Q: The target is a flavin reductase family protein from Bacillales: MNTITVKPKILYYGTPVVLLNTWNEDGTTNISPISSSWALGYTVVLGVGVGGKALENMQRHRECVLNLPDPTLWEQVERLAPYTGKDPVPDYKKSIGFSYQKDKFEMGEFTSIASTTVKPTRILECPLQLEAVVKDIRIPDYSPDFAIVETEVIHVHAHERILKDDQHIDPAKWSPILYNFRHYFGLGQPLGKTFRA

The starting minibinder is: SSDADNAGFTPAEILQNFKDRLATIKDSFKDNTALFKKQIKEAVKKGKKKLLKLLIKDFKEATKVFKETIAQEKAKFKRSIAAA

The two are predicted to dock like this:
Amino acid sequence: MNTITVKPKILYYGTPVVLLNTWNEDGTTNISPISSSWALGYTVVLGVGVGGKALENMQRHRECVLNLPDPTLWEQVERLAPYTGKDPVPDYKKSIGFSYQKDKFEMGEFTSIASTTVKPTRILECPLQLEAVVKDIRIPDYSPDFAIVETEVIHVHAHERILKDDQHIDPAKWSPILYNFRHYFGLGQPLGKTFRA
Amino acid sequence: SSDADNAGFTPAEILQNFKDRLATIKDSFKDNTALFKKQIKEAVKKGKKKLLKLLIKDFKEATKVFKETIAQEKAKFKRSIAAA
């Protein structure tokens, strides 16, 4: 096996898609698709672009909803991708083809449903919906193009079909959308389970 | 919230922090209630029976969470005053 040095333009190596809901000044909810997140316990860390609507909203109002779509929703997720909730559209987003859209629920054909503990609404169609509070926002000195956002999940909604019981998600019934070098995938065939499963 | 939230405060400050947290919790519940009622009304108007059932269930859950949160804050306040 030989390796070569390469310079890929992107490194989304199969990261989960999240529809990040945040609170607009006028009391409506914005949806931003993101593909940079990870969870440890009830902490979810997000990568969020600087200059976008989601970061603007979270800096002003420290609440969000992390909606996890399954693969049946991939086209609706992609319908949101060229749109920003920020008006006017920032120049760097215009240059790569973004347009303004305020009503992301209508654009993606998603149903807004009131949250239990936070002000941004949820996306009914997403099998997992995590109400969260923003604990920290950091823009690294070495990379001013993105923010690292730490959230704590405080309330979890799940579709009944993906549950084993009220404490266990069924990994046979739940699949994220994976963002794999700008291509959408579901999970492949099951490989096995870890010794702790 | 943990008892550590009140560490180093005077009894008067503990009381004021408690009142402020209750006011915030009540204000948020008021806003969420208004939104639930609006969405329930729209679901009835549009004949969306499954959505209506879900909204009613979720509103009951939100009410339950609100009551639990108030009780937790009252218990935390009592412990903080007793320790001060």

Where do they meet?

A: Two binder helices lie along the target loop from S112 to R122. On helix 1, L35, F36 and Q39 cover target A114, and D31 forms a salt bridge with target K119. On helix 2, L54 and L55 rest on target I113, and D58 pairs with target R122. All structures and outcomes here are computed predictions, not measurements.

Q: Call the best design so far the parent. Does binding survive D27S+V65A?

A: Yes, predicted binding improves greatly, and this becomes the parent. On helix 1, D27 only grazes target K119, whereas serine hydrogen-bonds to it. On helix 2, alanine gives up valine's packing against target T116 and T117, possibly letting the helix settle closer. Binder D5 also gains a salt bridge with target K135, and binder R21 reaches target V133. Neither mutation can take sole credit.

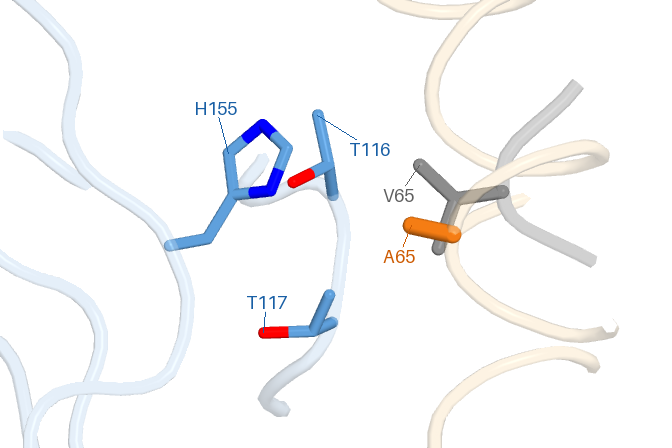
V65A beside target T116, T117 and H155, with the old side chain gray, the new one orange and target residues blue. Here and below, any dashes link polar atoms that lie close in one sampled model; the text follows the consensus of the predictions, so the two can differ.

Q: Does S28W+A65R bind more tightly or more loosely than the parent?

A: Far more loosely, by prediction. The parent's S28 hydrogen-bonds to target E63 and sits against target V118, while its A65 skims target T117. The variant cannot be placed reliably, so crowding by the two large side chains is only an inference.

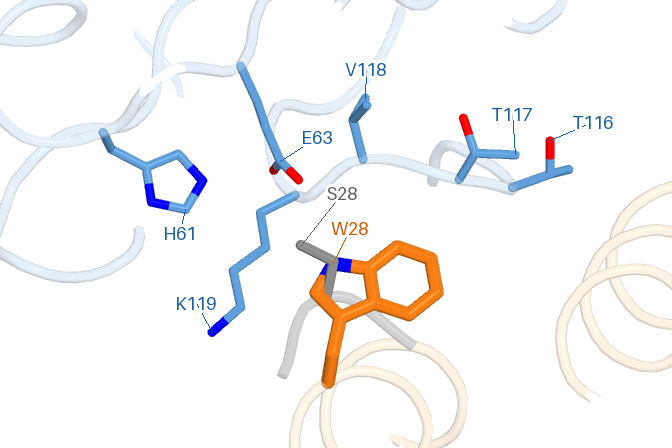
S28W among target H61, E63 and T116 through K119.

Q: Is S1M+R21H predicted to improve on the parent?

A: No, it is a large step backward. Binder position 1 has no stable contact either way. On helix 1, histidine loses arginine's packing against target V133, perhaps for lack of reach, and binder D5 loses its salt bridge.

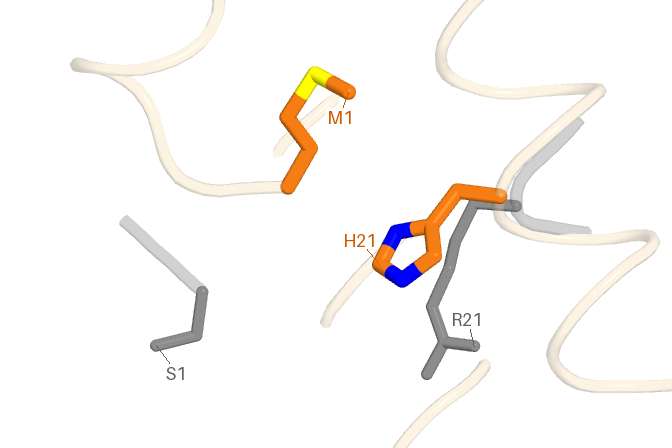
R21H and S1M, with the old binder laid onto the new pose.

Q: What does R21Y+D31E do to binding strength?

A: Predicted strength falls sharply. Tyrosine also misses target V133. Glutamate keeps aspartate's charge, yet rests against target K119 without the salt bridge, suggesting that length matters as well as charge.

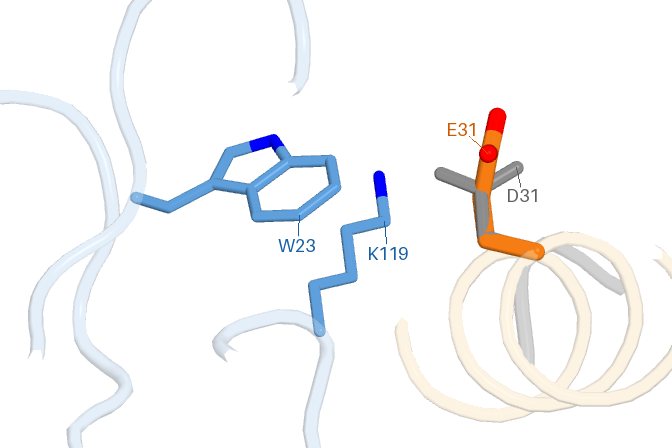
D31E with target W23 and K119.

Q: Does binding survive S1N+L55F intact?

A: No, predicted binding weakens greatly. The binder's first residue stays free. Phenylalanine still meets target I113, but binder L54 no longer does, and binder S27 and N32 each lose a hydrogen bond. The ring may nudge the helices out of position.

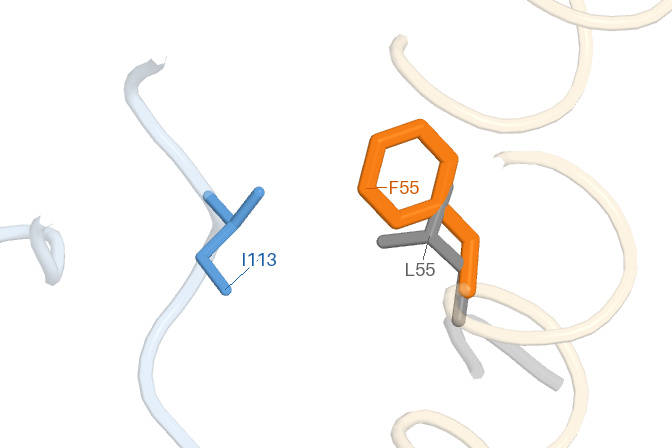
L55F beside target I113.

Q: Is D5W+D31Q+L55Y tighter or looser than the parent?

A: Much looser, as modelled. In the binder's opening loop, tryptophan trades the salt bridge with target K135 for packing against target K135 and E150. Neutral glutamine touches target K119 without pairing charges, and tyrosine stays on target I113. Packing seems a poor substitute for these charge pairs.

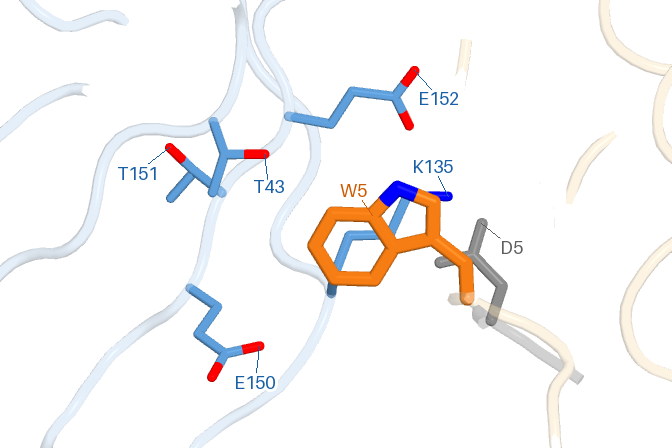
D5W with target T43, K135, E150, T151 and E152.

Q: Is T63G+T69L expected to be an improvement?

A: Yes, a predicted improvement, and both helix 2 mutations carry forward. Binder position 63 has no lasting contact before or after. Binder T69 merely brushes target T117, while leucine packs against target T117 and I154. That hydrophobic contact is a plausible cause, though it is not isolated, and binder R21 loses its packing on target V133.

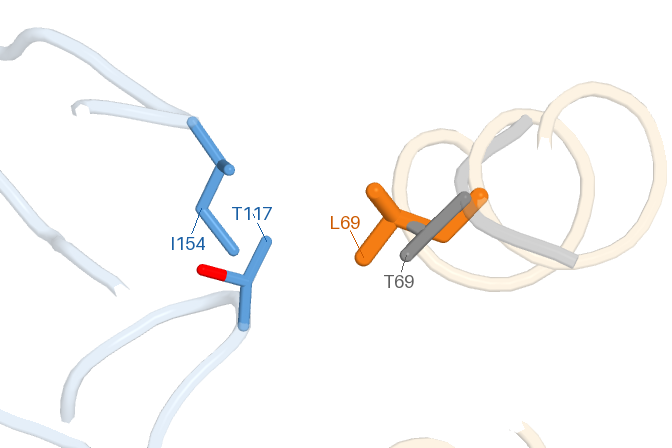
T69L with target T117 and I154.

Q: How does R21E+L55F affect binding strength?

A: Computed strength drops steeply. Glutamate loses arginine's faint contacts, including one with target E63, which may repel it. Phenylalanine at binder 55 again keeps target I113 while binder L54 loses it.

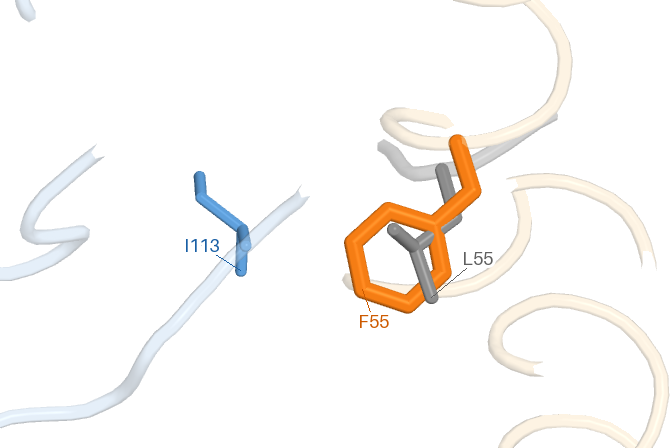
L55F next to target I113.

Q: Does binding withstand S28H+Q39V+K76F?

A: No, it is predicted to weaken severely, with no dependable pose. Phenylalanine removes a positive charge near target K135, but histidine may crowd the serine's place by target E63. Valine's side chain also cannot make glutamine's hydrogen bonds to the backbone of target S112 and A114.

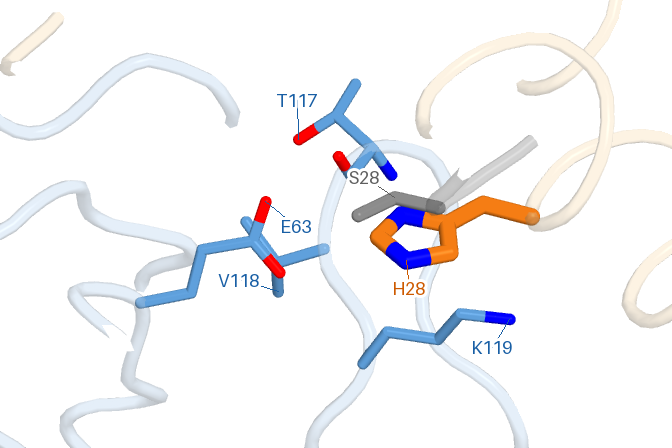
S28H with target E63, T117, V118 and K119.

Q: Does R21S+L54F+A65N hold the target more tightly or more loosely?

A: Far more loosely, in the prediction. Asparagine gains a hydrogen bond to target T116, but serine loses arginine's light contacts, and phenylalanine only skims target I113, where leucine sits snugly. Binder T24 also leaves target E63. The added bond apparently cannot offset the lost fit.

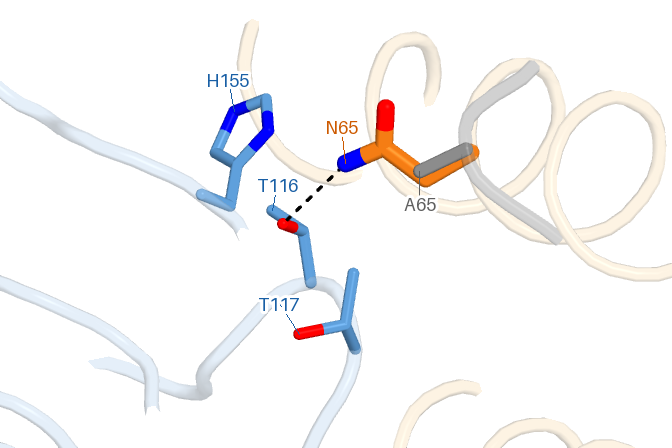
A65N with target T116, T117 and H155.

Q: Is L35P+F36Q+D58Y predicted to beat the parent?

A: No, it fares far worse and has no trustworthy pose. The parent's L35 and F36 cover target A114 through T116, and its D58 pairs with target R122. Proline probably distorts helix 1, while glutamine removes hydrophobic surface and tyrosine removes the charge.

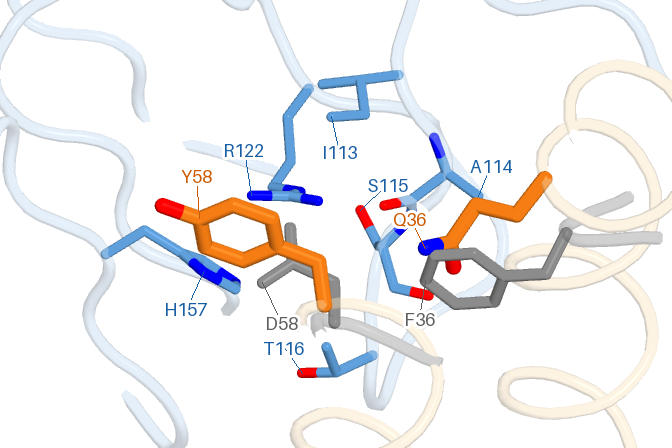
D58Y and F36Q laid onto the parent's pose, with target I113 through T116, R122 and H157.

Q: What is the impact of D31A+D58Q?

A: Predicted binding strength decreases. Alanine still touches target K119 and glutamine hydrogen-bonds to target R122, but both salt bridges are gone. These basic residues seem to prefer acidic partners.

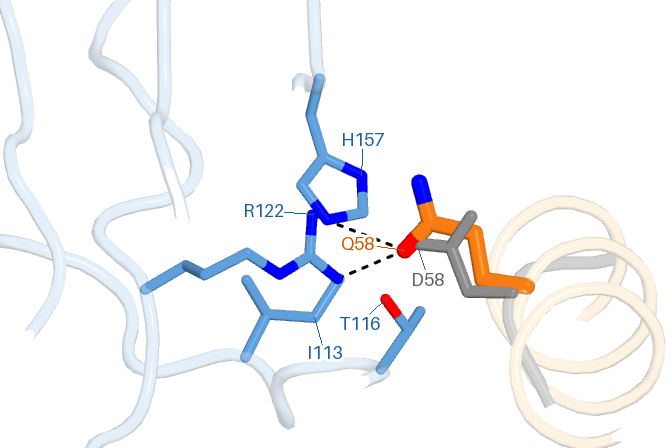
D58Q with target I113, T116, R122 and H157.

Q: Does binding survive S1G+S27D+S28N?

A: Yes, predicted binding is about the same, and the parent stays. Glycine grazes target E152, and aspartate replaces serine's hydrogen bonds to target K119 with a salt bridge. Asparagine keeps the bond to target E63 and adds others to target K119 and the T117 backbone. Losses elsewhere, including binder L69's contact with target I154, may cancel these gains.

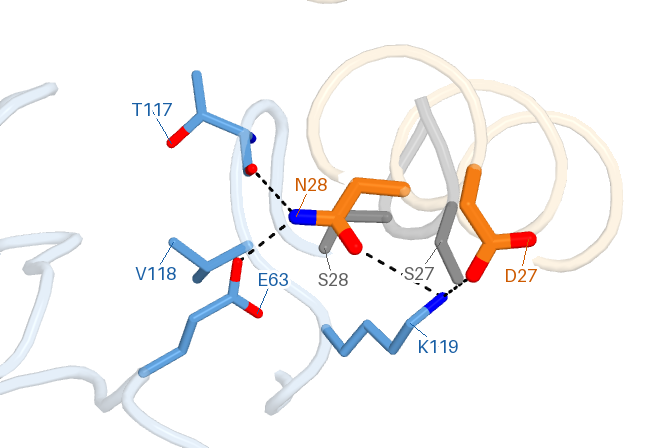
S28N and S27D with target E63, T117, V118 and K119.

Q: Is D5R+S28R tighter or looser?

A: Much looser, as computed. Binder R5 loses aspartate's pairing with target K135, whose charge it now shares. Binder R28 gains a salt bridge to target E63, but neighboring S27 loses its bonds to target K119, perhaps because arginine needs too much room.

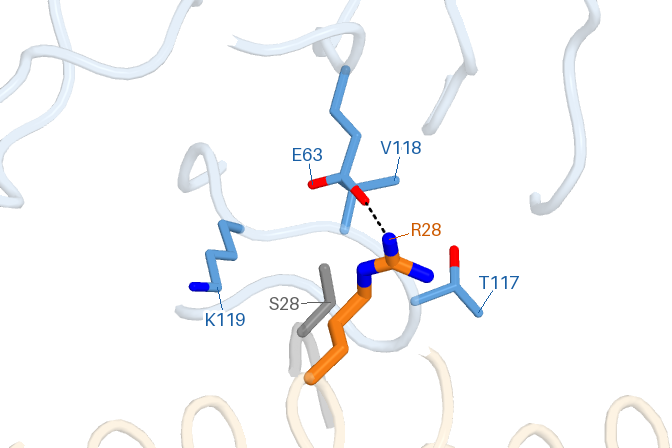
S28R with target E63, T117, V118 and K119.

Q: Is F9L+F29H+V44A expected to improve on the parent?

A: Yes, it is predicted to be better and becomes the parent. Binder position 9 lies in the opening loop, and 29 and 44 in helix 1. None steadily touches the target before or after. Binder D5 no longer sits near the like charge of target E152, but direct contacts do not explain the gain.

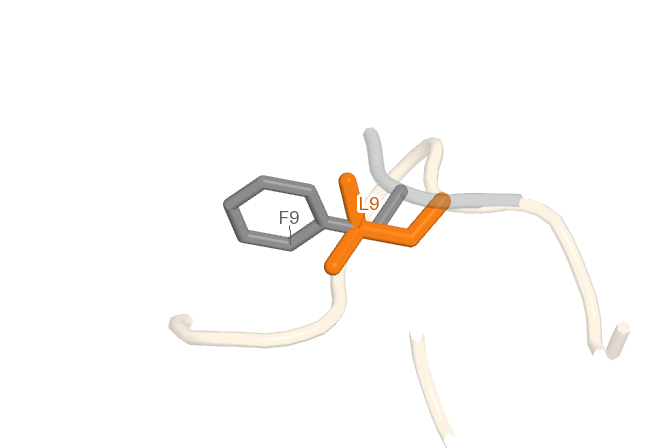
A close view of F9L.

Q: How does S28Y+Q39M+D58Y change binding strength?

A: Modelled strength falls greatly, and no reliable pose emerges. The mutations replace the side chains that bond to target E63, the S112 and A114 backbone, and R122. Lost polar pairing and added bulk could both contribute.

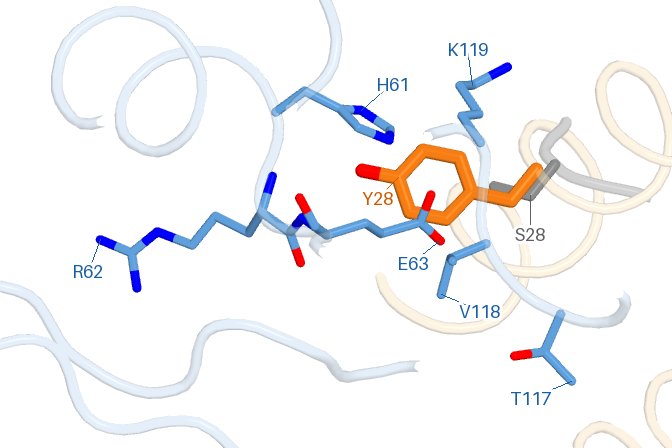
S28Y laid onto the parent's pose, with target H61 through E63 and T117 through K119.

Q: Does binding survive E13Q+I56Q+K57R intact?

A: Yes, predicted binding is roughly unchanged, so the parent stays. Binder positions 13 and 56 remain out of steady contact. On helix 2, arginine forms a salt bridge with target E160 that lysine lacks, with no evident benefit.

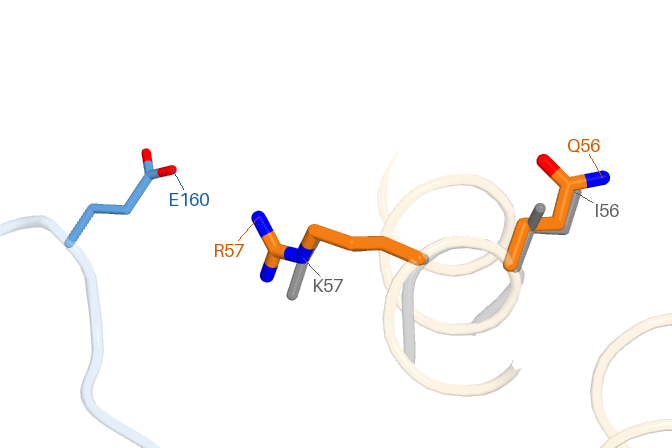
K57R and I56Q with target E160.

Q: Which design is best overall?

A: The one carrying F9L+D27S+F29H+V44A+T63G+V65A+T69L, which has a confidently modelled interface and is predicted to bind far better than the start: SSDADNAGLTPAEILQNFKDRLATIKSSHKDNTALFKKQIKEAAKKGKKKLLKLLIKDFKEAGKAFKELIAQEKAKFKRSIAAA

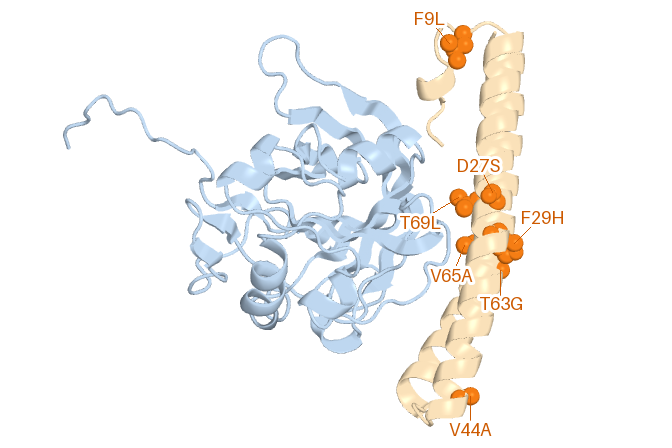
The final complex, with the target pale blue, the binder pale orange and side chains that differ from the start as orange spheres.

Q: What does this target want from a binder?

A: The mutations come in groups, so preferences at single positions are inferred. The predictions favor hydrophobic cover along the target loop: binder L35 and F36 over target A114, leucines at 54 and 55 on target I113, and leucine at 69 against target T117 and I154. They also favor aspartates at binder 5, 31 and 58, facing target K135, K119 and R122, and glutamine at 39 to bond with the target backbone.

Compact side chains suit the close approaches: serine at binder 27 and 28, although aspartate and asparagine together are tolerated there, and alanine at 65. Binder R21 seems worth keeping despite its light contacts, since every design replacing it fares far worse. The predictions argue against bulk at binder 28 or 65, aromatic rings at 54 or 55, proline within helix 1, and giving up the aspartates' salt bridges.